# Minibinder mutations against a Nocardia DUF4254 domain-containing protein

A helical tryptophan stood at the centre of the site on this Nocardia DUF4254 domain-containing protein, with successive turns of a binder helix lying against it.

Target sequence: MRLPSKNMVIAACCGSTDLAHPILPAIARLSGLHRTRLTADPVDLRGIDCARATLVREIDRWVVLQQFQRPAAYLHTESLGCVVDRMARTHAWAWQLLLSAAPADLAVHAAWTTLAELTDGYHDLVTEVESGRRRFPSAQPWELAAADTTRSRCW

Starting binder sequence: DKDIDELIRELIKEAKENGIEKDDRFVGFAVRFYKIQDGNFTNDEELAALIDELEYIQKYSNNPKLNKLFEELKEALKDIIEEIKKR

Predicted complex (target, then binder):
Amino acid sequence: MRLPSKNMVIAACCGSTDLAHPILPAIARLSGLHRTRLTADPVDLRGIDCARATLVREIDRWVVLQQFQRPAAYLHTESLGCVVDRMARTHAWAWQLLLSAAPADLAVHAAWTTLAELTDGYHDLVTEVESGRRRFPSAQPWELAAADTTRSRCW
Amino acid sequence: DKDIDELIRELIKEAKENGIEKDDRFVGFAVRFYKIQDGNFTNDEELAALIDELEYIQKYSNNPKLNKLFEELKEALKDIIEEIKKR
Repeated sequence: MRLPSKNMVIAACCGSTDLAHPILPAIARLSGLHRTRLTADPVDLRGIDCARATLVREIDRWVVLQQFQRPAAYLHTESLGCVVDRMARTHAWAWQLLLSAAPADLAVHAAWTTLAELTDGYHDLVTEVESGRRRFPSAQPWELAAADTTRSRCW
Repeated sequence: DKDIDELIRELIKEAKENGIEKDDRFVGFAVRFYKIQDGNFTNDEELAALIDELEYIQKYSNNPKLNKLFEELKEALKDIIEEIKKR
């Protein structure tokens, strides 16, 4: 199965439920966690970040099972789960700033141009992975197994 | 001449009041708008693509105030495109 397009990822971040791709529900939940995180009390941040880490590992487990990767491909240093987690964070941040500040505010401009760069970069990354020129970092067996264990801390 | 920044301010105000702030189509417009703003509106192909984004949103919008603002913004962008083509 192919990787989701940048438009599918953004639609999931906006809360769409009509997307059938297997990892889009996890991306939608990441977006919700990032929105909650922006106004959360400090005591709740650890729980939110634990939930995010679980979703990132779910996405990365799916990627491993799809076997997109060729041994000779250039290594991308971040997993797909980390990439889309950053996109979801930036999406939530860009909206919070736009709704709370003047549209001409430099912080609003910076947030939205960062989101534009991340979505363009995601598109390029997907293109390169699906063509066999790029690969994600290998997950270690203990990293995959740790997704379903209890720990004294989440990250 | 129309002030793009003022039109955007009015558009965001109306969008907030009407709850379309998380529409993925509007995300596409906003991403493209801020990217073009970095280039100071000097590329007519990018401006035409921005107009296409507005038309896409407007096609499915039933908000008359937003649609009027979309029309005003499209006309301002078309004026800029015409100035670029004159050189």

That tryptophan, target W112, met V27, A30, V31 and Y34 from helix 2 of the binder, while helix 1 lay against target L98, L99 and P103. All structures and outcomes here were computed, and none was confirmed by experiment. Each mutant was built from and compared with the reference, the best design up to that point. Residues belong to the binder unless marked as the target's.

1. I12G with R32Q ranked better than the starting design and became the reference. In helix 1, I12 had rested on target L98 and P103, whereas glycine only grazed the surface. R9 gained a hydrogen bond to the backbone of target L98, and D5 reached target P103 and A104, so removing bulk may have let the helix resettle. Position 32 in helix 2 made no lasting contact either way.

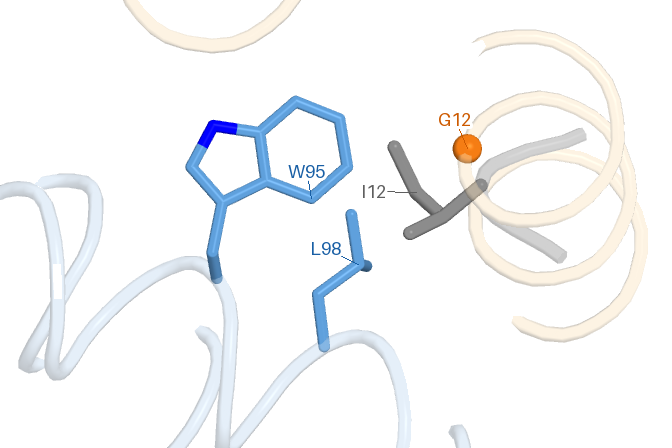
I12G near target W95 and L98, with the old binder laid onto the new pose, the old side chain gray, the new residue orange and the target blue. Each close-up shows one of several predicted models, with close polar atoms joined by dashes; the text goes by what most predictions agree on, which may be fewer bonds.

2. K13L with Q37N was predicted to be harmful. Position 13 in helix 1 still touched target L99, and the shorter amide at position 37 in helix 2 kept its hydrogen bond to target H109. Neighbouring D38 lost its own bond to that histidine, but the contacts offered no clear explanation.

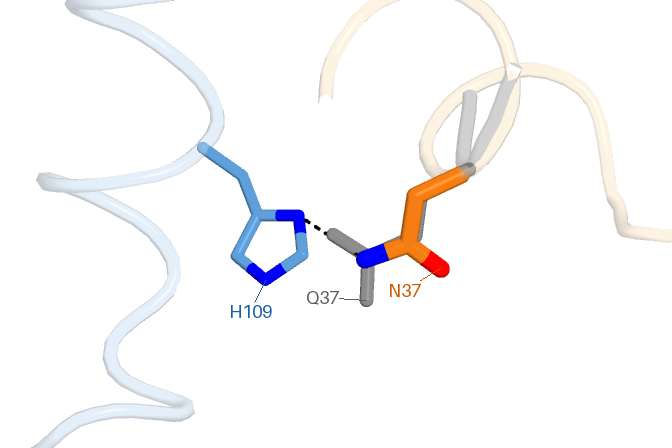
Q37N beside target H109.

3. The E6R, E21D mutant was inferior by the score. In helix 1, arginine gave up a faint contact with target P103, and D5 also lost touch with that proline. The shortened loop residue 21 stayed against target W95, so the cost may have arisen in helix 1.

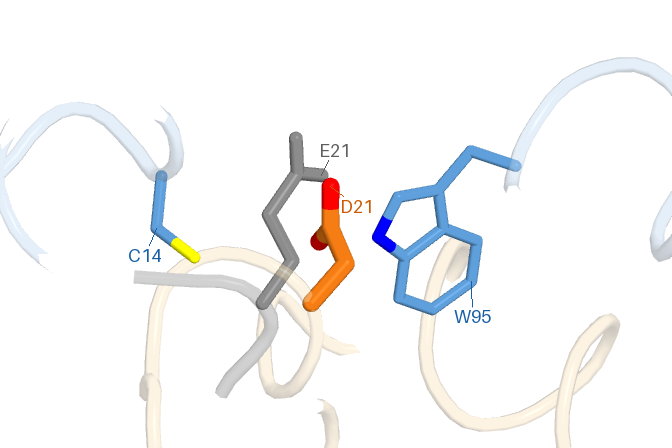
E21D with target C14 and W95.

4. G12T and K35F together ranked far worse, and the binder could not be placed reliably. Threonine added a branched side chain where helix 1 passed target W95, L98 and L99. In helix 2, phenylalanine could not replace the salt bridge from K35 to target D120. Either crowding or the missing charge could have been responsible.

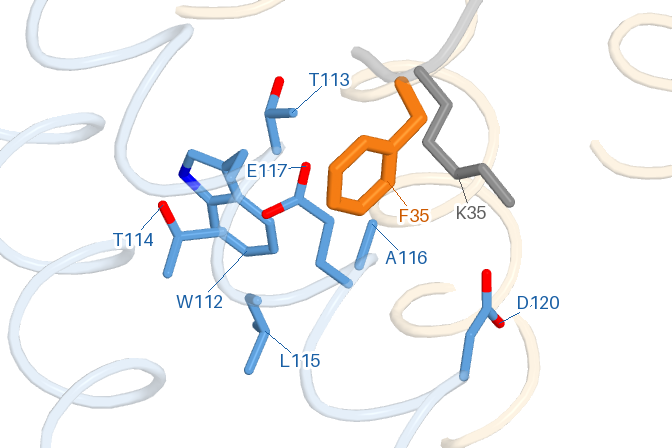
K35F laid onto the earlier design's pose, with target residues including W112, A116 and D120.

5. Combining F26L and V27I was predicted to be strongly deleterious. In the reference, these helix 2 residues covered a hydrophobic patch, F26 on target W95 and L98, and V27 on target I10, C14 and W95. The mutant yielded no trustworthy binding arrangement. Both replacements were hydrophobic, which suggested that shape mattered too.

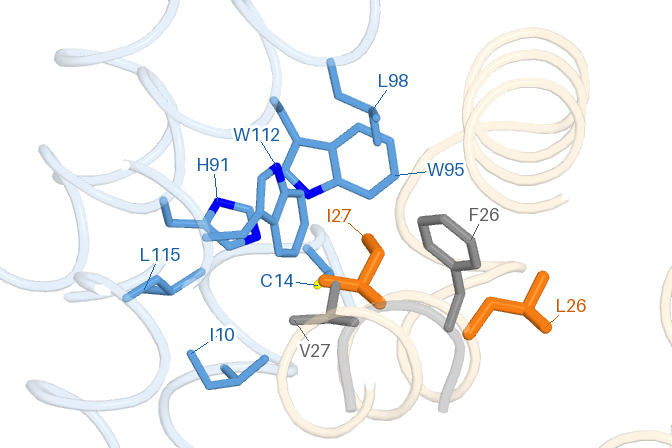
F26L and V27I among target I10, C14, W95, L98 and W112.

6. R9M with D38Y ranked worse. In helix 1, R9 had donated hydrogen bonds to the backbone of target L98 and A101. Methionine lay along the same stretch but could not make those bonds. In helix 2, tyrosine exchanged the D38 bond to target H109 for contact with target T113. The new packing apparently did not repay the polar losses.

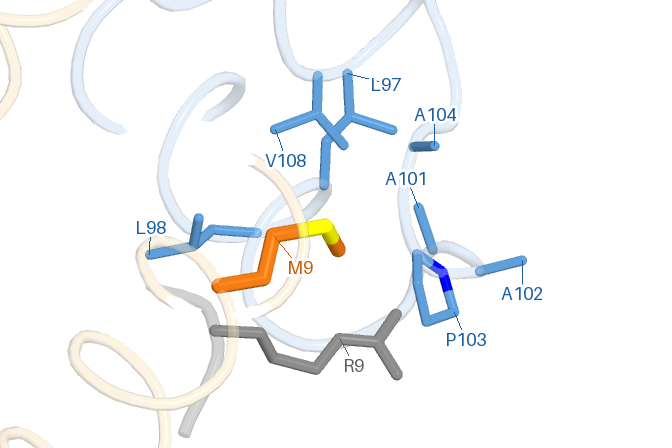
R9M beside target L98, A101, A102 and P103.

7. K22F with D38A was predicted to be beneficial, and both mutations were carried forward. Neither helix 2 residue did much directly: F22 had no stable partner, and A38 only brushed target T113. The bond from D38 to target H109 disappeared, but D5 now bonded to that histidine and F26 reached target W112. The gain may therefore have been indirect.

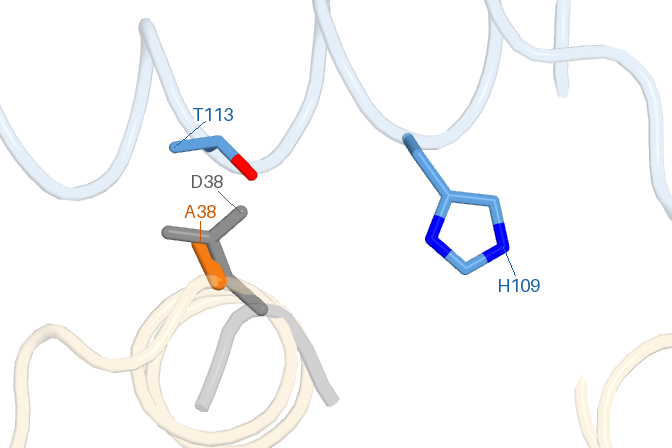
D38A with target H109 and T113.

8. The R9E, A30N mutant was far inferior by the score, with no dependable placement on the target. Glutamate could not donate the hydrogen bonds that R9 had made to the target backbone, and asparagine put a larger, polar group where A30 had met target W112. Either could have unsettled the interface.

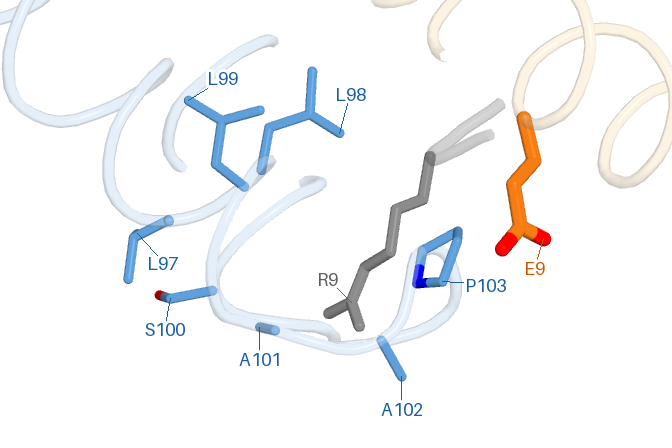
R9E beside the target stretch from L97 to P103.

9. E21H with V31A was superior by the score and became the reference. Loop position 21 had no persistent contact before or after. V31 had touched target W112, L115 and A116, and alanine kept only the last. Meanwhile V27 reached target H91 and the Y34 backbone bonded to target T113, perhaps because a smaller side chain let helix 2 sit closer.

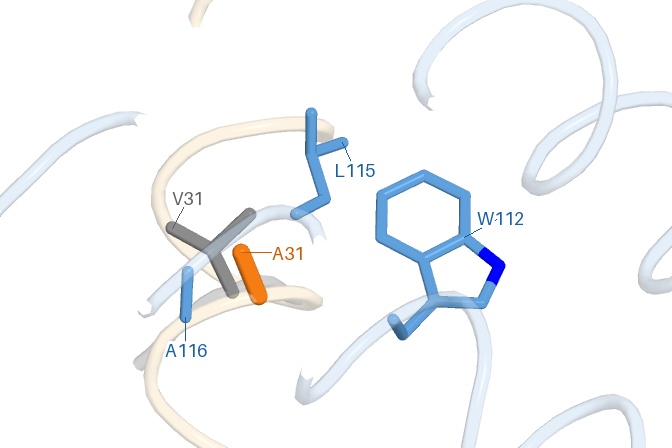
V31A facing target W112, L115 and A116.

10. D24P plus A30I was predicted to be deleterious. Near the start of helix 2, proline kept target A11 but traded target C14 for N7 and I10. Isoleucine spanned target W95 and W112, while K16 came off target W95 and F26 off target L98. The new contacts may have displaced more useful ones.

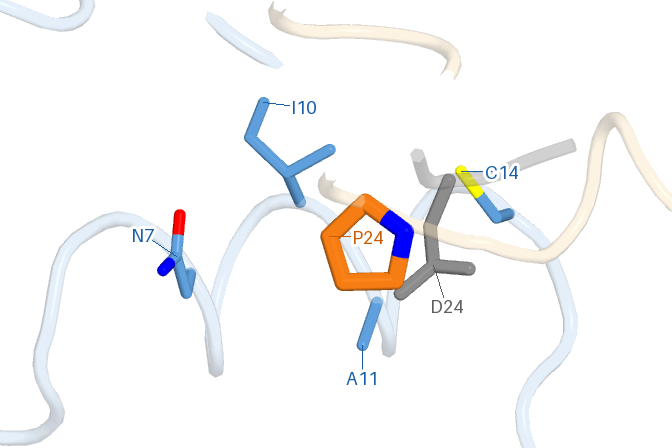
D24P with target N7, I10, A11 and C14.

11. Pairing K16M with the reversion F22K ranked worse. Methionine in helix 1 added target L99 to its contact with target W95, and K22 skimmed target C14. However, D23 and D24 left that cysteine and F26 left target L98, suggesting a less favorable seating of helix 2.

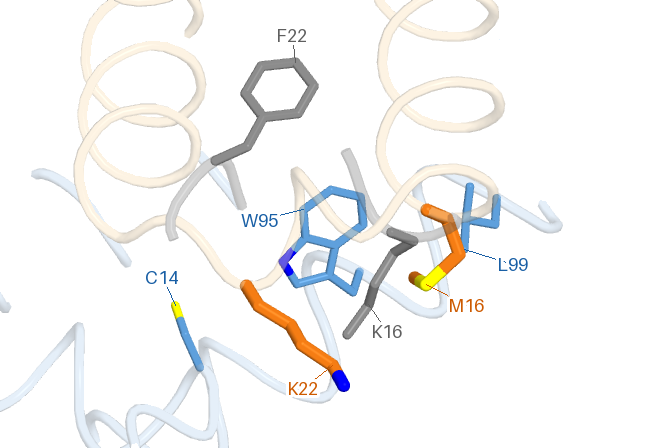
K16M and F22K with target C14, W95 and L99.

12. G12S with A31V was predicted to be very harmful, and the modelled placement became uncertain. Both mutations enlarged small residues facing the target. Earlier references had accommodated V31, so crowding by serine near target W95, L98 and L99 seemed the likelier cause, although it was not tested alone.

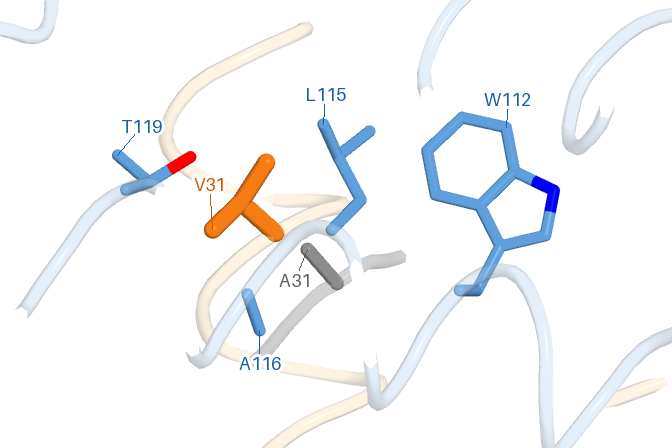
A31V near target W112, L115, A116 and T119.

13. V27S with A38D ranked far worse. V27 had nestled among target I10, H91, W95 and W112. Serine hydrogen-bonded to target H91 and W95, and the restored aspartate to target T113, but F26 lost target W112. The added bonds probably could not compensate for reduced hydrophobic burial.

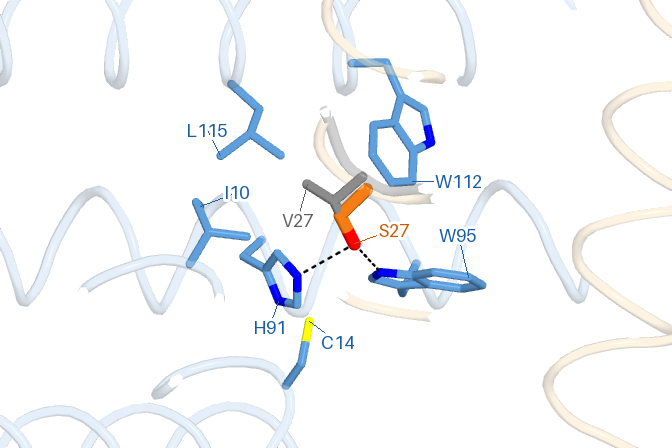
V27S among target I10, H91, W95 and W112.

14. The A31V, K35R mutant was inferior by the score. Valine regained target W112 and L115, but the Y34 backbone bond to target T113 was lost, consistent with bulk holding helix 2 away. Arginine preserved the salt bridge to target D120 without the lysine's contact with target A116, so it may have shared the cost.

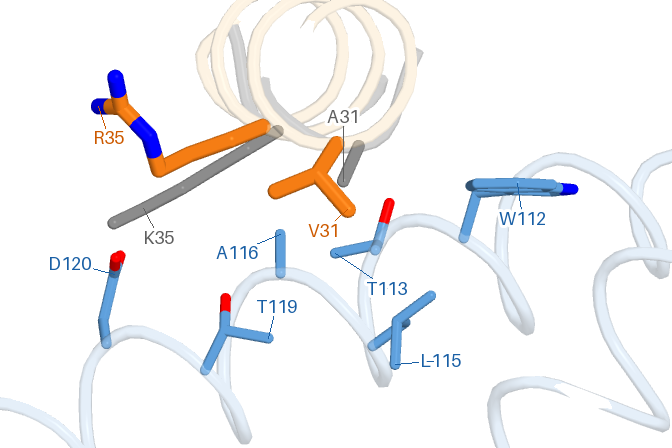
A31V and K35R with target W112, L115, A116 and D120.

15. K16M with A30I was predicted to be strongly deleterious. The two positions kept their partners, target W95 and W112 respectively. Elsewhere, D5 lost its bond to target H109, and H21 replaced D23 and D24 against target C14, suggesting that the binder had shifted. Each mutation had already appeared in a lower-ranking pair, but neither was isolated.

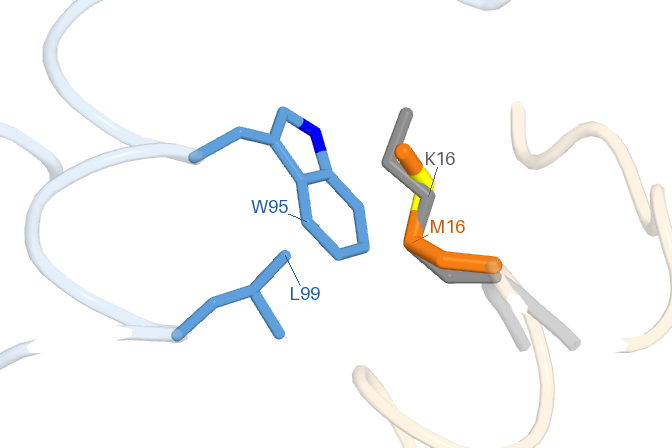
K16M beside target W95 and L99.

The best design was mutant 9, which carried I12G, E21H, K22F, V31A, R32Q and D38A. It ranked far better than the start, and its interface was predicted with confidence.

Final binder sequence: DKDIDELIRELGKEAKENGIHFDDRFVGFAAQFYKIQAGNFTNDEELAALIDELEYIQKYSNNPKLNKLFEELKEALKDIIEEIKKR

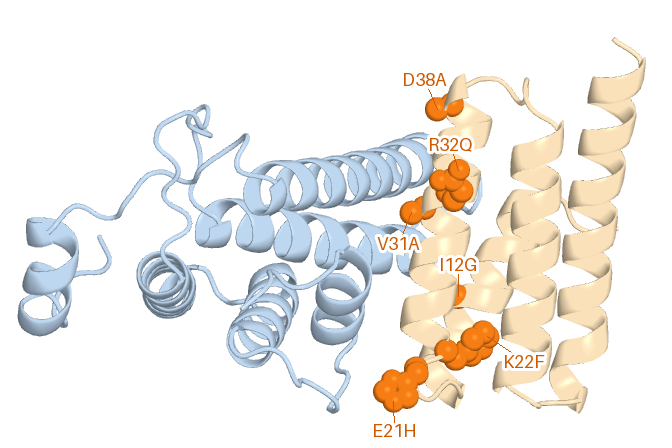
The final complex, with the target pale blue, the binder pale orange and the side chains that differ from the start as orange spheres.

Because mutations came in pairs, the preferences at single positions remained inferences. The predictions favored a hydrophobic face on helix 2, with aromatic F26 and Y34 and compact V27 around target W95 and W112. Polar anchors bordered it: R9 donating to the backbone of target L98 and A101, K35 pairing with target D120, and D5 and Q37 bonding to target H109. They also favored very small residues where the helices met the target, namely glycine at 12 and alanine at 30 and 31. The changes to avoid, by these predictions, were added bulk at those positions, a polar residue at 27, reshaping of the F26 and V27 pair, and loss of the basic side chains at 9 and 35.